# Side-chain swaps in an antibody against a bacterial lactoylglutathione lyase

Our target was a bacterial lactoylglutathione lyase: MIDHVSIKVSDLEESRKFYEKAFESLDYKIDFGELGVFWAFDVKKGLFEIIQANKDEEVMPIHVAFRVNSKRLVDSFYRSAIEAGGKDNGKPEPCPEYTKTYYAGFVFDPDGHNIEVMMD

Our starting binder was this antibody Fv: VH: DVQLQESGPGLVKPSQSLSLTCSVTGYGVSNRRVWNWIRQFPGNKLEWMGYIDYHGRTAYNPSLKNRVSITRDTSKNQFFLKLNSVTAEDTARYYCTRMDGTALYWGQGTLVTVSA VL: DIVMTQSQKFMSTSVGDRVSITCKASQNVKTYLAWYQQKPGQSPKLLIYSADTRQTGVPDRFTGSGSGTDFTLTINNMKSEDLADYFCQQVRESPSTFGAGTKLELK

In silico complex, binder last:
């Protein structure tokens, strides 16, 4: 069981605004943080942390998928993330090549991290 | 409702160690949060000293030259500041703080005077 | 360390006025700037973070603006309960550092 995951971001305050908006429909809210250092979102089953990358640090994009329990939540996440300035990486649709009931949407965050929300 | 209360000796002699306690009620110090110490000098200047997080990891202001340590006792729901080798320049009001959501909560602060 | 300068130590104002308190950073801090209010005998209180984002419960007459090195806290329609010391803090580089404060007084 993953207790928490941390990703590096190039501009903490830009990413905070993106994730606050993108996560609104999932009710994933900032649980705590430290100004200028990091923000920890409560994603219900653990923490999703965004951490300010050092001045000379190159941010390497990674992939994180969040499991939800309805197609409505997948659709709402995708719409909110695009509205927050995320880049499309796959509109919400069935992904039967994964599992018969798999339904997912994909958005790149400001650093190119591939954020997926899915259900099955 | 979460409350923070600083306590400790109000007078410390030069070259000794300053030890302060932040007593927390309404929330556990081992629960998800970051716990800070901040001091305010005569003349109102504020200085961030360091924090301890819910994993027990610490970060300190480098200007304190490794004189500072922050620890916790989860059984007493307290966290602590220790500042070694104090001088008169360490005279200040010391606050403990925490963030909940984006809100920053402060204790009342405790005055520590460093004098012979 | 990044030096934060609040050039006005004291400011005189009247109820209903618009008041602007300035803060200058010795280096570019982007939008990594917080504002605090401290009333006499009280602890500081976070008003604004990320240069322009109001903390929950802070009245909308308080606004923050600026980026880089020059920042402003503006109080529209000044009220008597707004009499306090105001501090800026950069959180771009460790250690985070504060301005020396601006005391707001009635004329």
């Amino acid at each position: 069981m993953i207790d928490h995951v941390s990703i590096k971001v190039s501009d903490l305050e830009e990413s905070r605004k993106f994730y606050e908006k993108a996560f609104e429909s999932l009710d994933y809210k900032i649980d705590f943080g430290e100004l200028g250092v990091f923000w920890a979102f409560d994603v219900k089953k653990g923490l999703f942390e965004i951490i300010q990358a050092n001045k000379d640090e190159e941010v390497m994009p990674i992939h994180v998928a969040f499991r939800v329990n309805s197609k409505r939540l997948v659709d709402s996440f995708y719409r909110s993330a695009i509205e927050a300035g995320g880049k499309d990486n796959g509109k919400p649709e069935p992904c039967p090549e994964y599992t018969k009931t798999y339904y997912a949407g994909f958005v790149f965050d400001p650093d190119g991290h591939n954020i997926e929300v899915m259900m099955d | 409702d979460v409350q923070l209360q600083e306590s400790g000796p109000g007078l410390v002699k030069p070259s000794q160690s300053l030890s302060l306690t932040c007593s927390v009620t309404g929330y556990g110090v081992s629960n998800r949060r970051v716990w800070n110490w901040i001091r305010q000098f005569p003349g109102n200047k504020l200085e961030w000293m360091g924090y301890i997080d819910y994993h027990g990891r610490t970060a300190y202001n480098p200007s304190l030259k490794n004189r500072v340590s922050i620890t916790r006792d989860t059984s007493k729901n307290q966290f602590f500041l220790k500042l070694n080798s104090v001088t008169a320049e360490d005279t200040a009001r010391y606050y403990c703080t925490r963030m909940d959501g984006t809100a920053l909560y402060w204790g009342q602060g405790t005055l520590v005077t460093v004098s012979a | 360390d990044i030096v934060m300068t609040q050039s006005q130590k004291f400011m005189s104002t009247s109820v209903g006025d618009r008041v602007s308190i300035t803060c200058k950073a010795s280096q570019n801090v982007k939008t990594y700037l917080a504002w605090y209010q401290q009333k006499p005998g009280q602890s500081p209180k976070l008003l604004i973070y990320s240069a322009d984002t109001r903390q929950t419960g802070v009245p909308d007459r308080f606004t923050g603006s600026g980026s880089g090195t020059d920042f402003t806290l503006t109080i529209n329609n000044m009220k008597s309960e707004d009499l306090a010391d105001y501090f800026c803090q950069q959180v771009r580089e460790s250690p985070s550092t504060f301005g020396a404060g601006t005391k707001l007084e009635l004329k």

The site ran along the target strand from I30 to E34, over the L35–G36 loop and nearby F38 and W39, and onto the helix carrying E13 and R16. The heavy chain mainly faced the strand, and the light chain the loop and helix. Numbering here is sequential along each chain. Every structure and binding effect you will meet was predicted by computer, and none was measured.

Each mutant was built on the best design so far, the current lead, which at first was the starting Fv.

## Heavy-chain Y54R/D100K

We began with Y54 in CDR-H2, which rested against target F32 and L47, and D100 in CDR-H3, which sat near the like-charged target D31. Computed against the current lead, Y54R/D100K was strongly negative for binding. No reliable pose emerged. Losing the aromatic ring may have outweighed any relief of repulsion, but the swaps could not be separated.

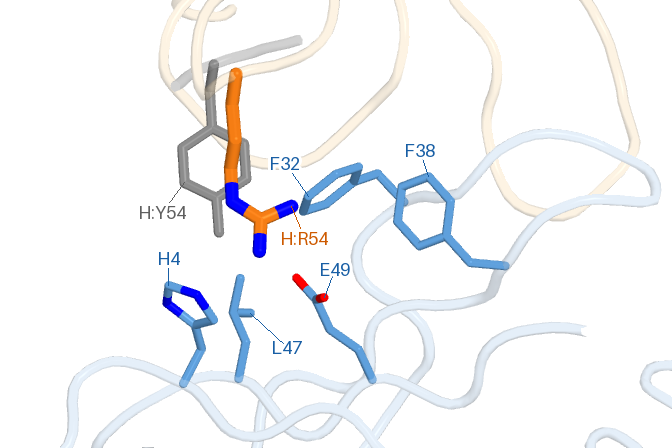
Heavy-chain Y54R, overlaid on the earlier pose near target F32 and L47, with the old side chain gray, the new one orange and target residues blue. Only one of the repeated predictions is pictured each time, with dashes for its possible hydrogen bonds; the description keeps to bonds found in a majority of the models.

## Heavy-chain R33K/G101R

R33 in CDR-H1 touched target F32 and held D31 by a salt bridge and a hydrogen bond to its backbone. G101 in CDR-H3 bonded to D31 backbone to backbone. The predicted effect of R33K/G101R on binding was very unfavorable, and the complex could not be placed with confidence. Lysine keeps the charge but has fewer hydrogen-bond donors, while arginine may have crowded the glycine's spot.

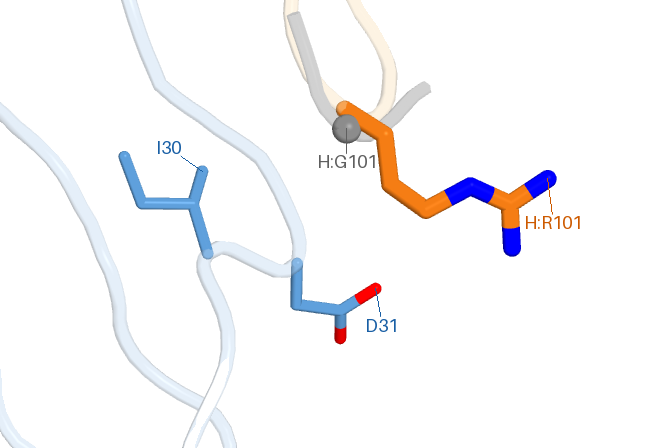
Heavy-chain G101R beside target I30 and D31.

## Heavy-chain T102V

T102 in CDR-H3 lay against target I30 and W39. As for T102V, the binder ended up with far worse predicted binding and no dependable pose. Valine is nearly the same shape and should suit those hydrophobic neighbors, so the contacts did not explain this.

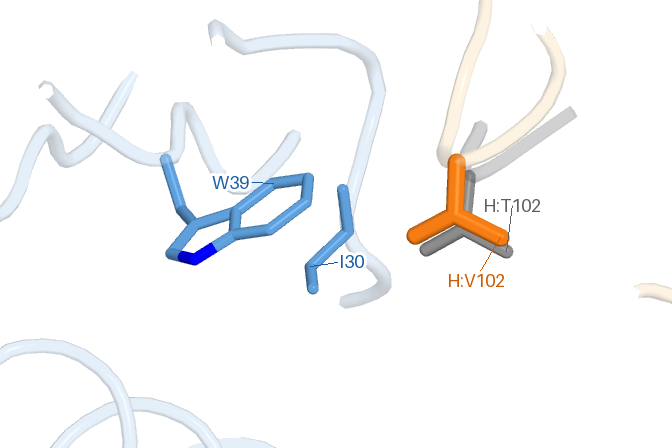
Heavy-chain T102V beside target I30 and W39.

## Heavy-chain G101D

Here G101, the backbone partner of target D31, was swapped alone. Computed against the current lead, G101D was sharply negative for binding, leaving the pose uncertain. It plausibly forced both bulk and a negative charge against the acidic D31.

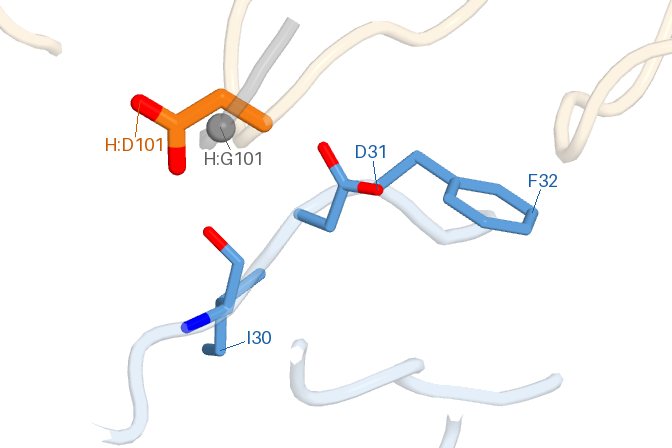
Heavy-chain G101D near target I30, D31 and F32.

## Heavy-chain R33Q with light-chain Y49N

Heavy-chain R33 gripped target D31, while light-chain Y49, a framework residue, leaned on target R16, L35 and W39. The prediction for this pair was highly unfavorable for binding, with no trustworthy pose. Glutamine cannot form the salt bridge, and asparagine covers much less surface than tyrosine; either loss could have mattered.

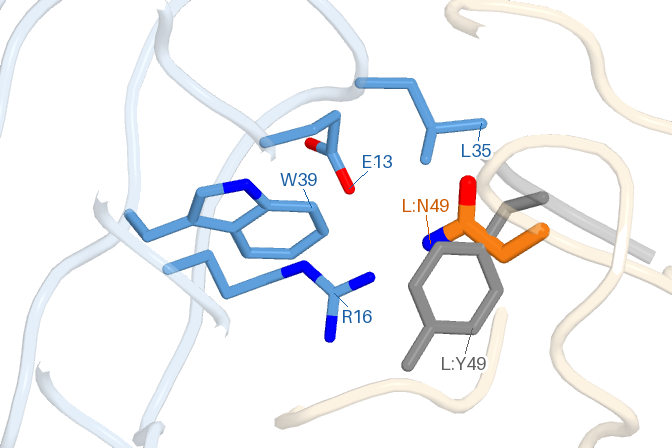
Light-chain Y49N near target E13, R16, L35 and W39.

## Light-chain S50I

S50 in CDR-L2 touched target E13 and hydrogen-bonded to it. With S50I, the binder was expected to bind far worse, and its placement was unresolved. A bulky hydrocarbon probably suited this charged patch poorly, having no hydroxyl to offer.

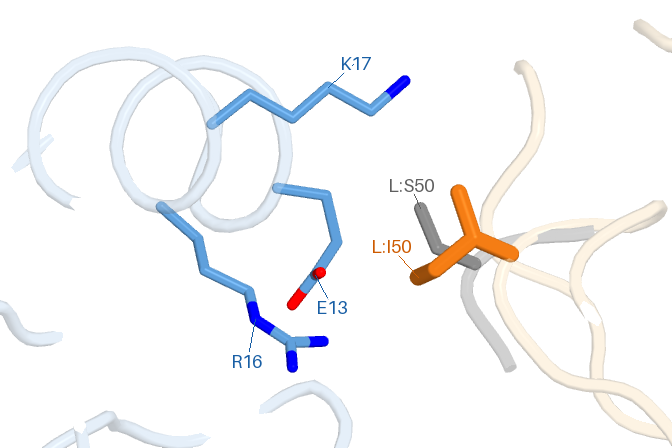
Light-chain S50I near target E13, R16 and K17.

## Heavy-chain R32L with light-chain S50K

Heavy-chain R32 in CDR-H1 paired with target D31 and rested on target F32 and L47; light-chain S50 bonded to E13. Computed against the current lead, this mutant was heavily negative for binding and gave no reliable pose. Leucine gave up a charge, and lysine, though complementary to E13, may have been too long or too near target R16 and K17.

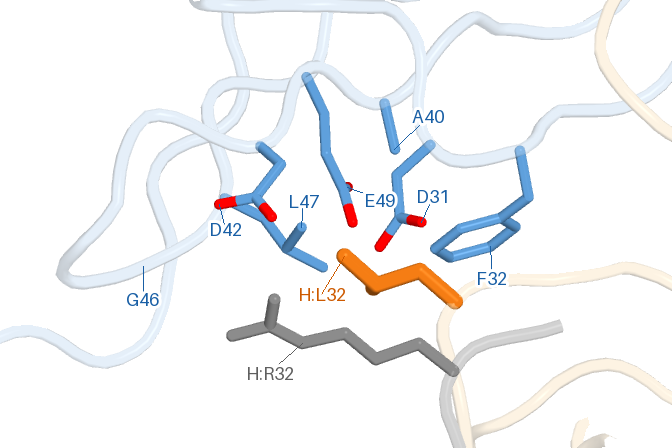
Heavy-chain R32L, overlaid on the earlier pose near target D31, F32 and L47.

## Heavy-chain H55R/G101Y

H55 in CDR-H2 touched target H4, and G101 made its backbone bond to D31. The modelled effect of H55R/G101Y on binding was very unfavorable. With no credible pose to inspect, crowding by the tyrosine was a suspicion, and the arginine's share was unknown.

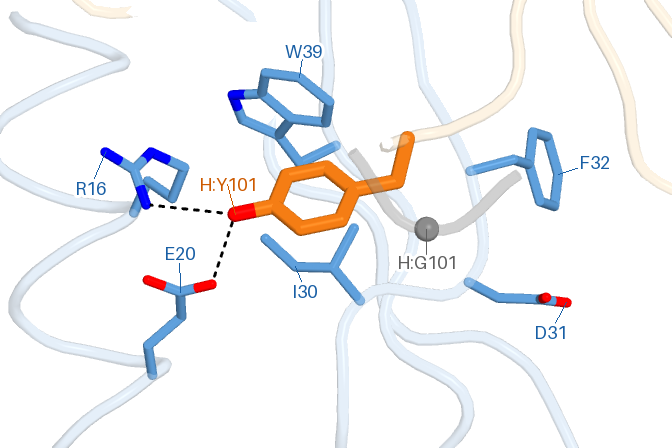
Heavy-chain G101Y near target I30, D31, F32 and W39.

## Heavy-chain R32H/G101V

Both old residues held target D31, R32 by charge and G101 by backbone. As for R32H/G101V, predicted binding ended up far worse, without a settled pose. Histidine is shorter and mostly neutral, and valine branches right beside the backbone, so both holds may have suffered.

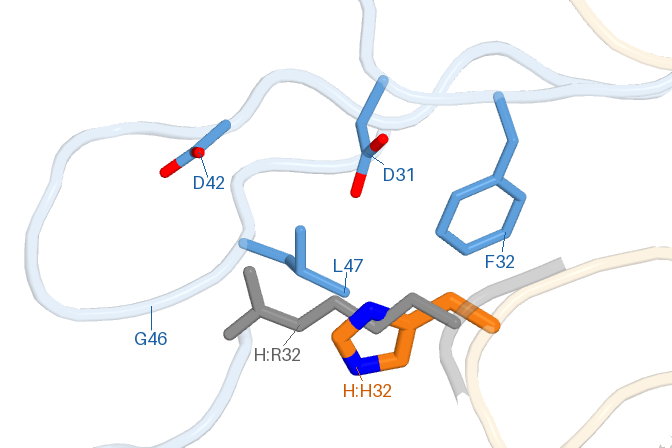
Heavy-chain R32H near target D31, F32 and L47.

## Heavy-chain G101T

This mutant put threonine in place of the glycine bonded to target D31. Computed against the current lead, G101T was negative for binding. Threonine touched target I30 and D31 and bonded to the I30 backbone, but the original backbone bond vanished. Heavy-chain T102 lost I30 and W39, and M99 lost G33, suggesting that making room for a side chain displaced the loop.

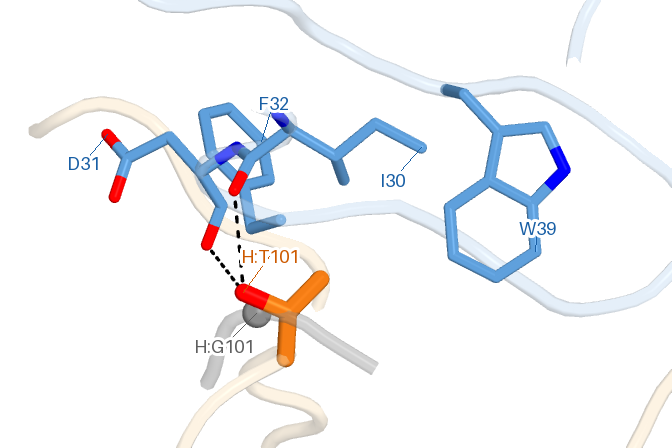
Heavy-chain G101T near target I30, D31, F32 and W39.

## Light-chain Y32F

Y32 in CDR-L1 hydrogen-bonded to target D11, Q52 and the L12 backbone, and lay against L12, E13 and G36. The predicted effect of Y32F on binding was favorable, and it became the current lead. Phenylalanine lost the hydrogen bonds but still touched all of those residues. Perhaps the ring did the useful work, and the hydroxyl's bonds did not repay the cost of taking it out of water.

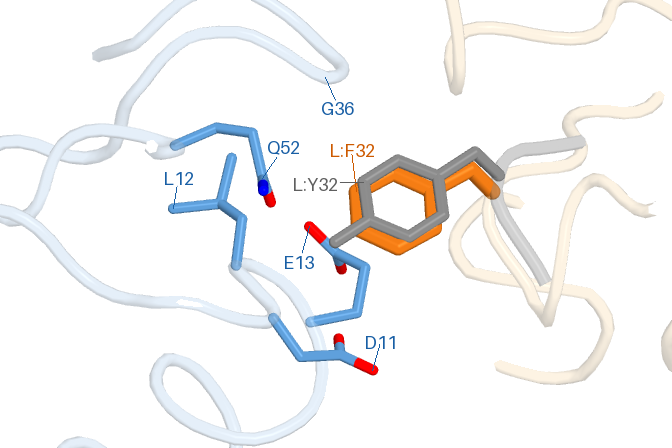
Light-chain Y32F among target D11, L12, E13, G36 and Q52.

## Heavy-chain R32I with light-chain E93D

In the current lead, heavy-chain R32 rested on target F32 and L47, and light-chain E93 in CDR-L3 formed a salt bridge with target K55. With both swaps, the binder was predicted to bind worse. Aspartate kept the bridge, but isoleucine made no lasting contact. Heavy-chain V34 and Y54 gained contacts, while heavy-chain R33 lost its bond to the D31 backbone and light-chain Y49 and S50 lost W39 and R16, respectively. Arginine's reach may have helped seat the binder, though neither swap was isolated.

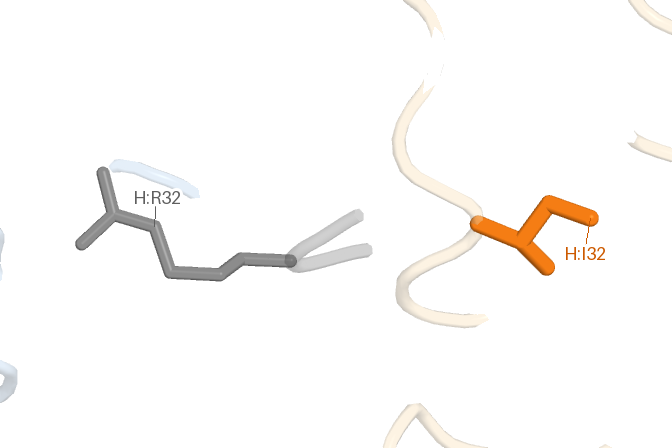
Heavy-chain R32I, with the old binder overlaid on the new pose and no target residue close enough to draw.

## Heavy-chain S30N/R57E

Neither S30 in CDR-H1 nor R57 in CDR-H2 touched the target consistently. Computed against the current lead, S30N/R57E was positive for binding, and both swaps were carried forward. The new residues made no stable contact either, so the contacts left the gain unexplained.

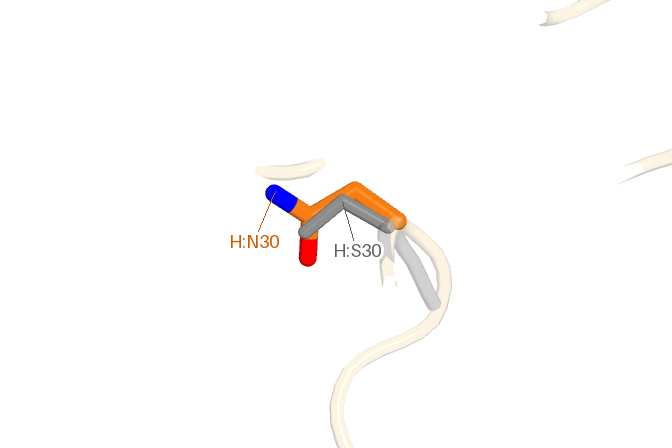
Heavy-chain S30N, with no target residue close enough to draw.

## Heavy-chain G101I with light-chain F32Y

Heavy-chain G101 bonded to the D31 backbone, and light-chain F32 nestled among target D11, L12, E13, G36 and Q52. The pair's predicted effect on binding was strongly unfavorable. The restored tyrosine hydrogen-bonded to D11 and the L12 and E13 backbones. Isoleucine touched W39 but lacked the backbone bond, and heavy-chain M99 lost G33 and W39. Both swaps may have cost something, given the earlier single mutants at these positions.

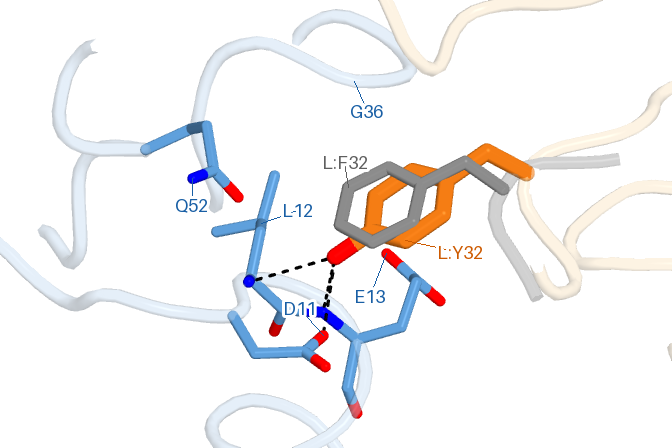
Light-chain F32Y among target D11, L12, E13, G36 and Q52.

## Heavy-chain W35I/A103T

W35 in CDR-H1 and A103 in CDR-H3 had no persistent target contact. As for W35I/A103T, the binder ended up binding better in the prediction and became the current lead. Neither new residue engaged the target. Heavy-chain R33 settled against D31, while R32 left target F32 and L47, and V34 left target F32. The swaps may have reshaped the loops indirectly.

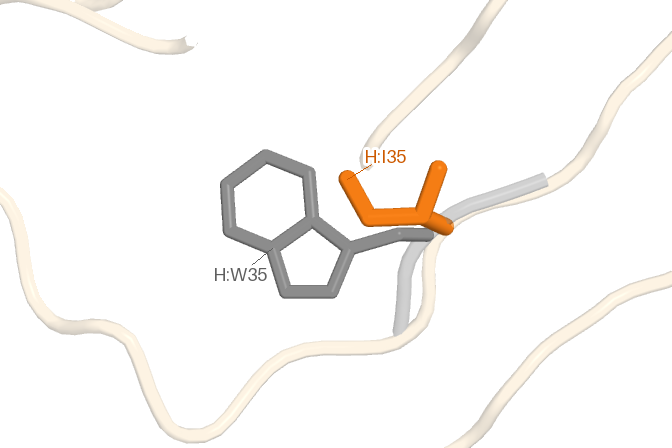
Heavy-chain W35I, with no target residue close enough to draw.

## Heavy-chain G101I with light-chain S50N

Heavy-chain G101 still held the D31 backbone, and light-chain S50 now hydrogen-bonded to both E13 and R16. Computed against the current lead, this pair was negative for binding. Isoleucine kept the backbone bond this time, but asparagine merely touched E13. Light-chain D52 lost its salt bridge to K17, T53 its bond to R16, and F32 its contact with Q52. The helix contacts seemed to have loosened, though either swap could have contributed.

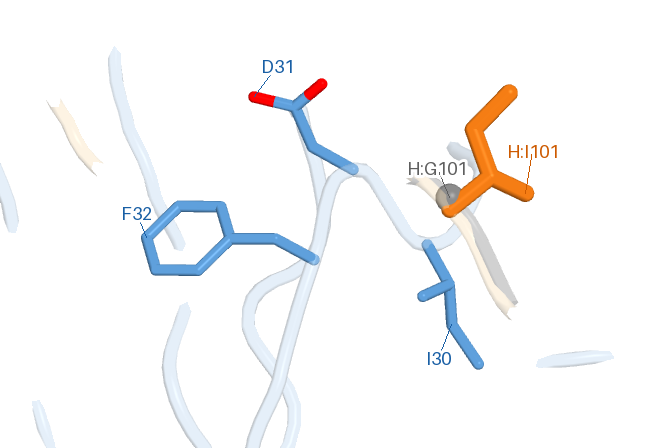
Heavy-chain G101I near target I30, D31 and F32.

## Heavy-chain N30K/Y54F

N30 made no regular target contact, while Y54 lay against target F32 and E49 and hydrogen-bonded to E49. The predicted effect of N30K/Y54F on binding was essentially null, and the current lead stayed. Lysine gained a salt bridge to D31, and phenylalanine kept the packing without the hydrogen bond. These changes may have cancelled, or both may have mattered little.

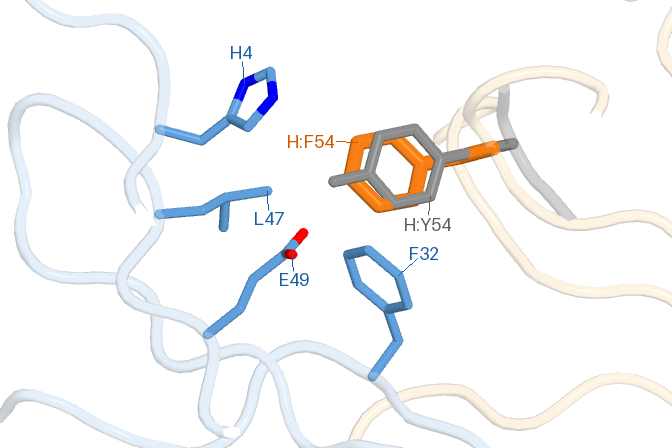
Heavy-chain Y54F near target H4, F32, L47 and E49.

## What this target wants

The best design carried light-chain Y32F and heavy-chain S30N/W35I/R57E/A103T. It had a confidently modelled interface and was predicted to bind far better than the start: VH: DVQLQESGPGLVKPSQSLSLTCSVTGYGVNNRRVINWIRQFPGNKLEWMGYIDYHGETAYNPSLKNRVSITRDTSKNQFFLKLNSVTAEDTARYYCTRMDGTTLYWGQGTLVTVSA VL: DIVMTQSQKFMSTSVGDRVSITCKASQNVKTFLAWYQQKPGQSPKLLIYSADTRQTGVPDRFTGSGSGTDFTLTINNMKSEDLADYFCQQVRESPSTFGAGTKLELK

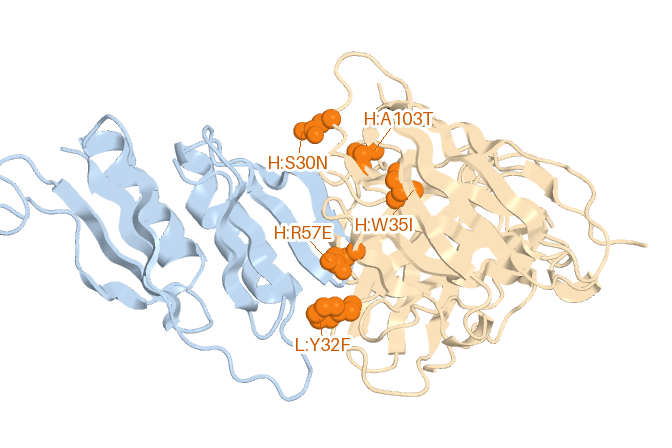
The final complex, with the target pale blue, the binder pale orange and the changed side chains as orange spheres.

Along the target strand, the predictions favored heavy-chain G101 meeting the D31 backbone, R33 pairing with D31, and T102 against I30 and W39. They supported keeping an aromatic ring at heavy-chain 54 beside target F32, and arginine at heavy-chain 32, which finally reached D3 and H4, although these positions and R33 were only changed in pairs. Heavy-chain N36 at E34, and heavy-chain M99 and light-chain V91 around L35, were part of the interface but went untested.

On the helix side, the predictions favored phenylalanine at light-chain 32 and the small, polar S50 between E13 and R16, with Y49 covering R16, L35 and W39. They argued against any tested side chain at heavy-chain 101, valine at heavy-chain 102, and bulk at light-chain 50. They also favored exploring beyond the contacts, since the heavy-chain swaps that were kept made no steady contact with the target.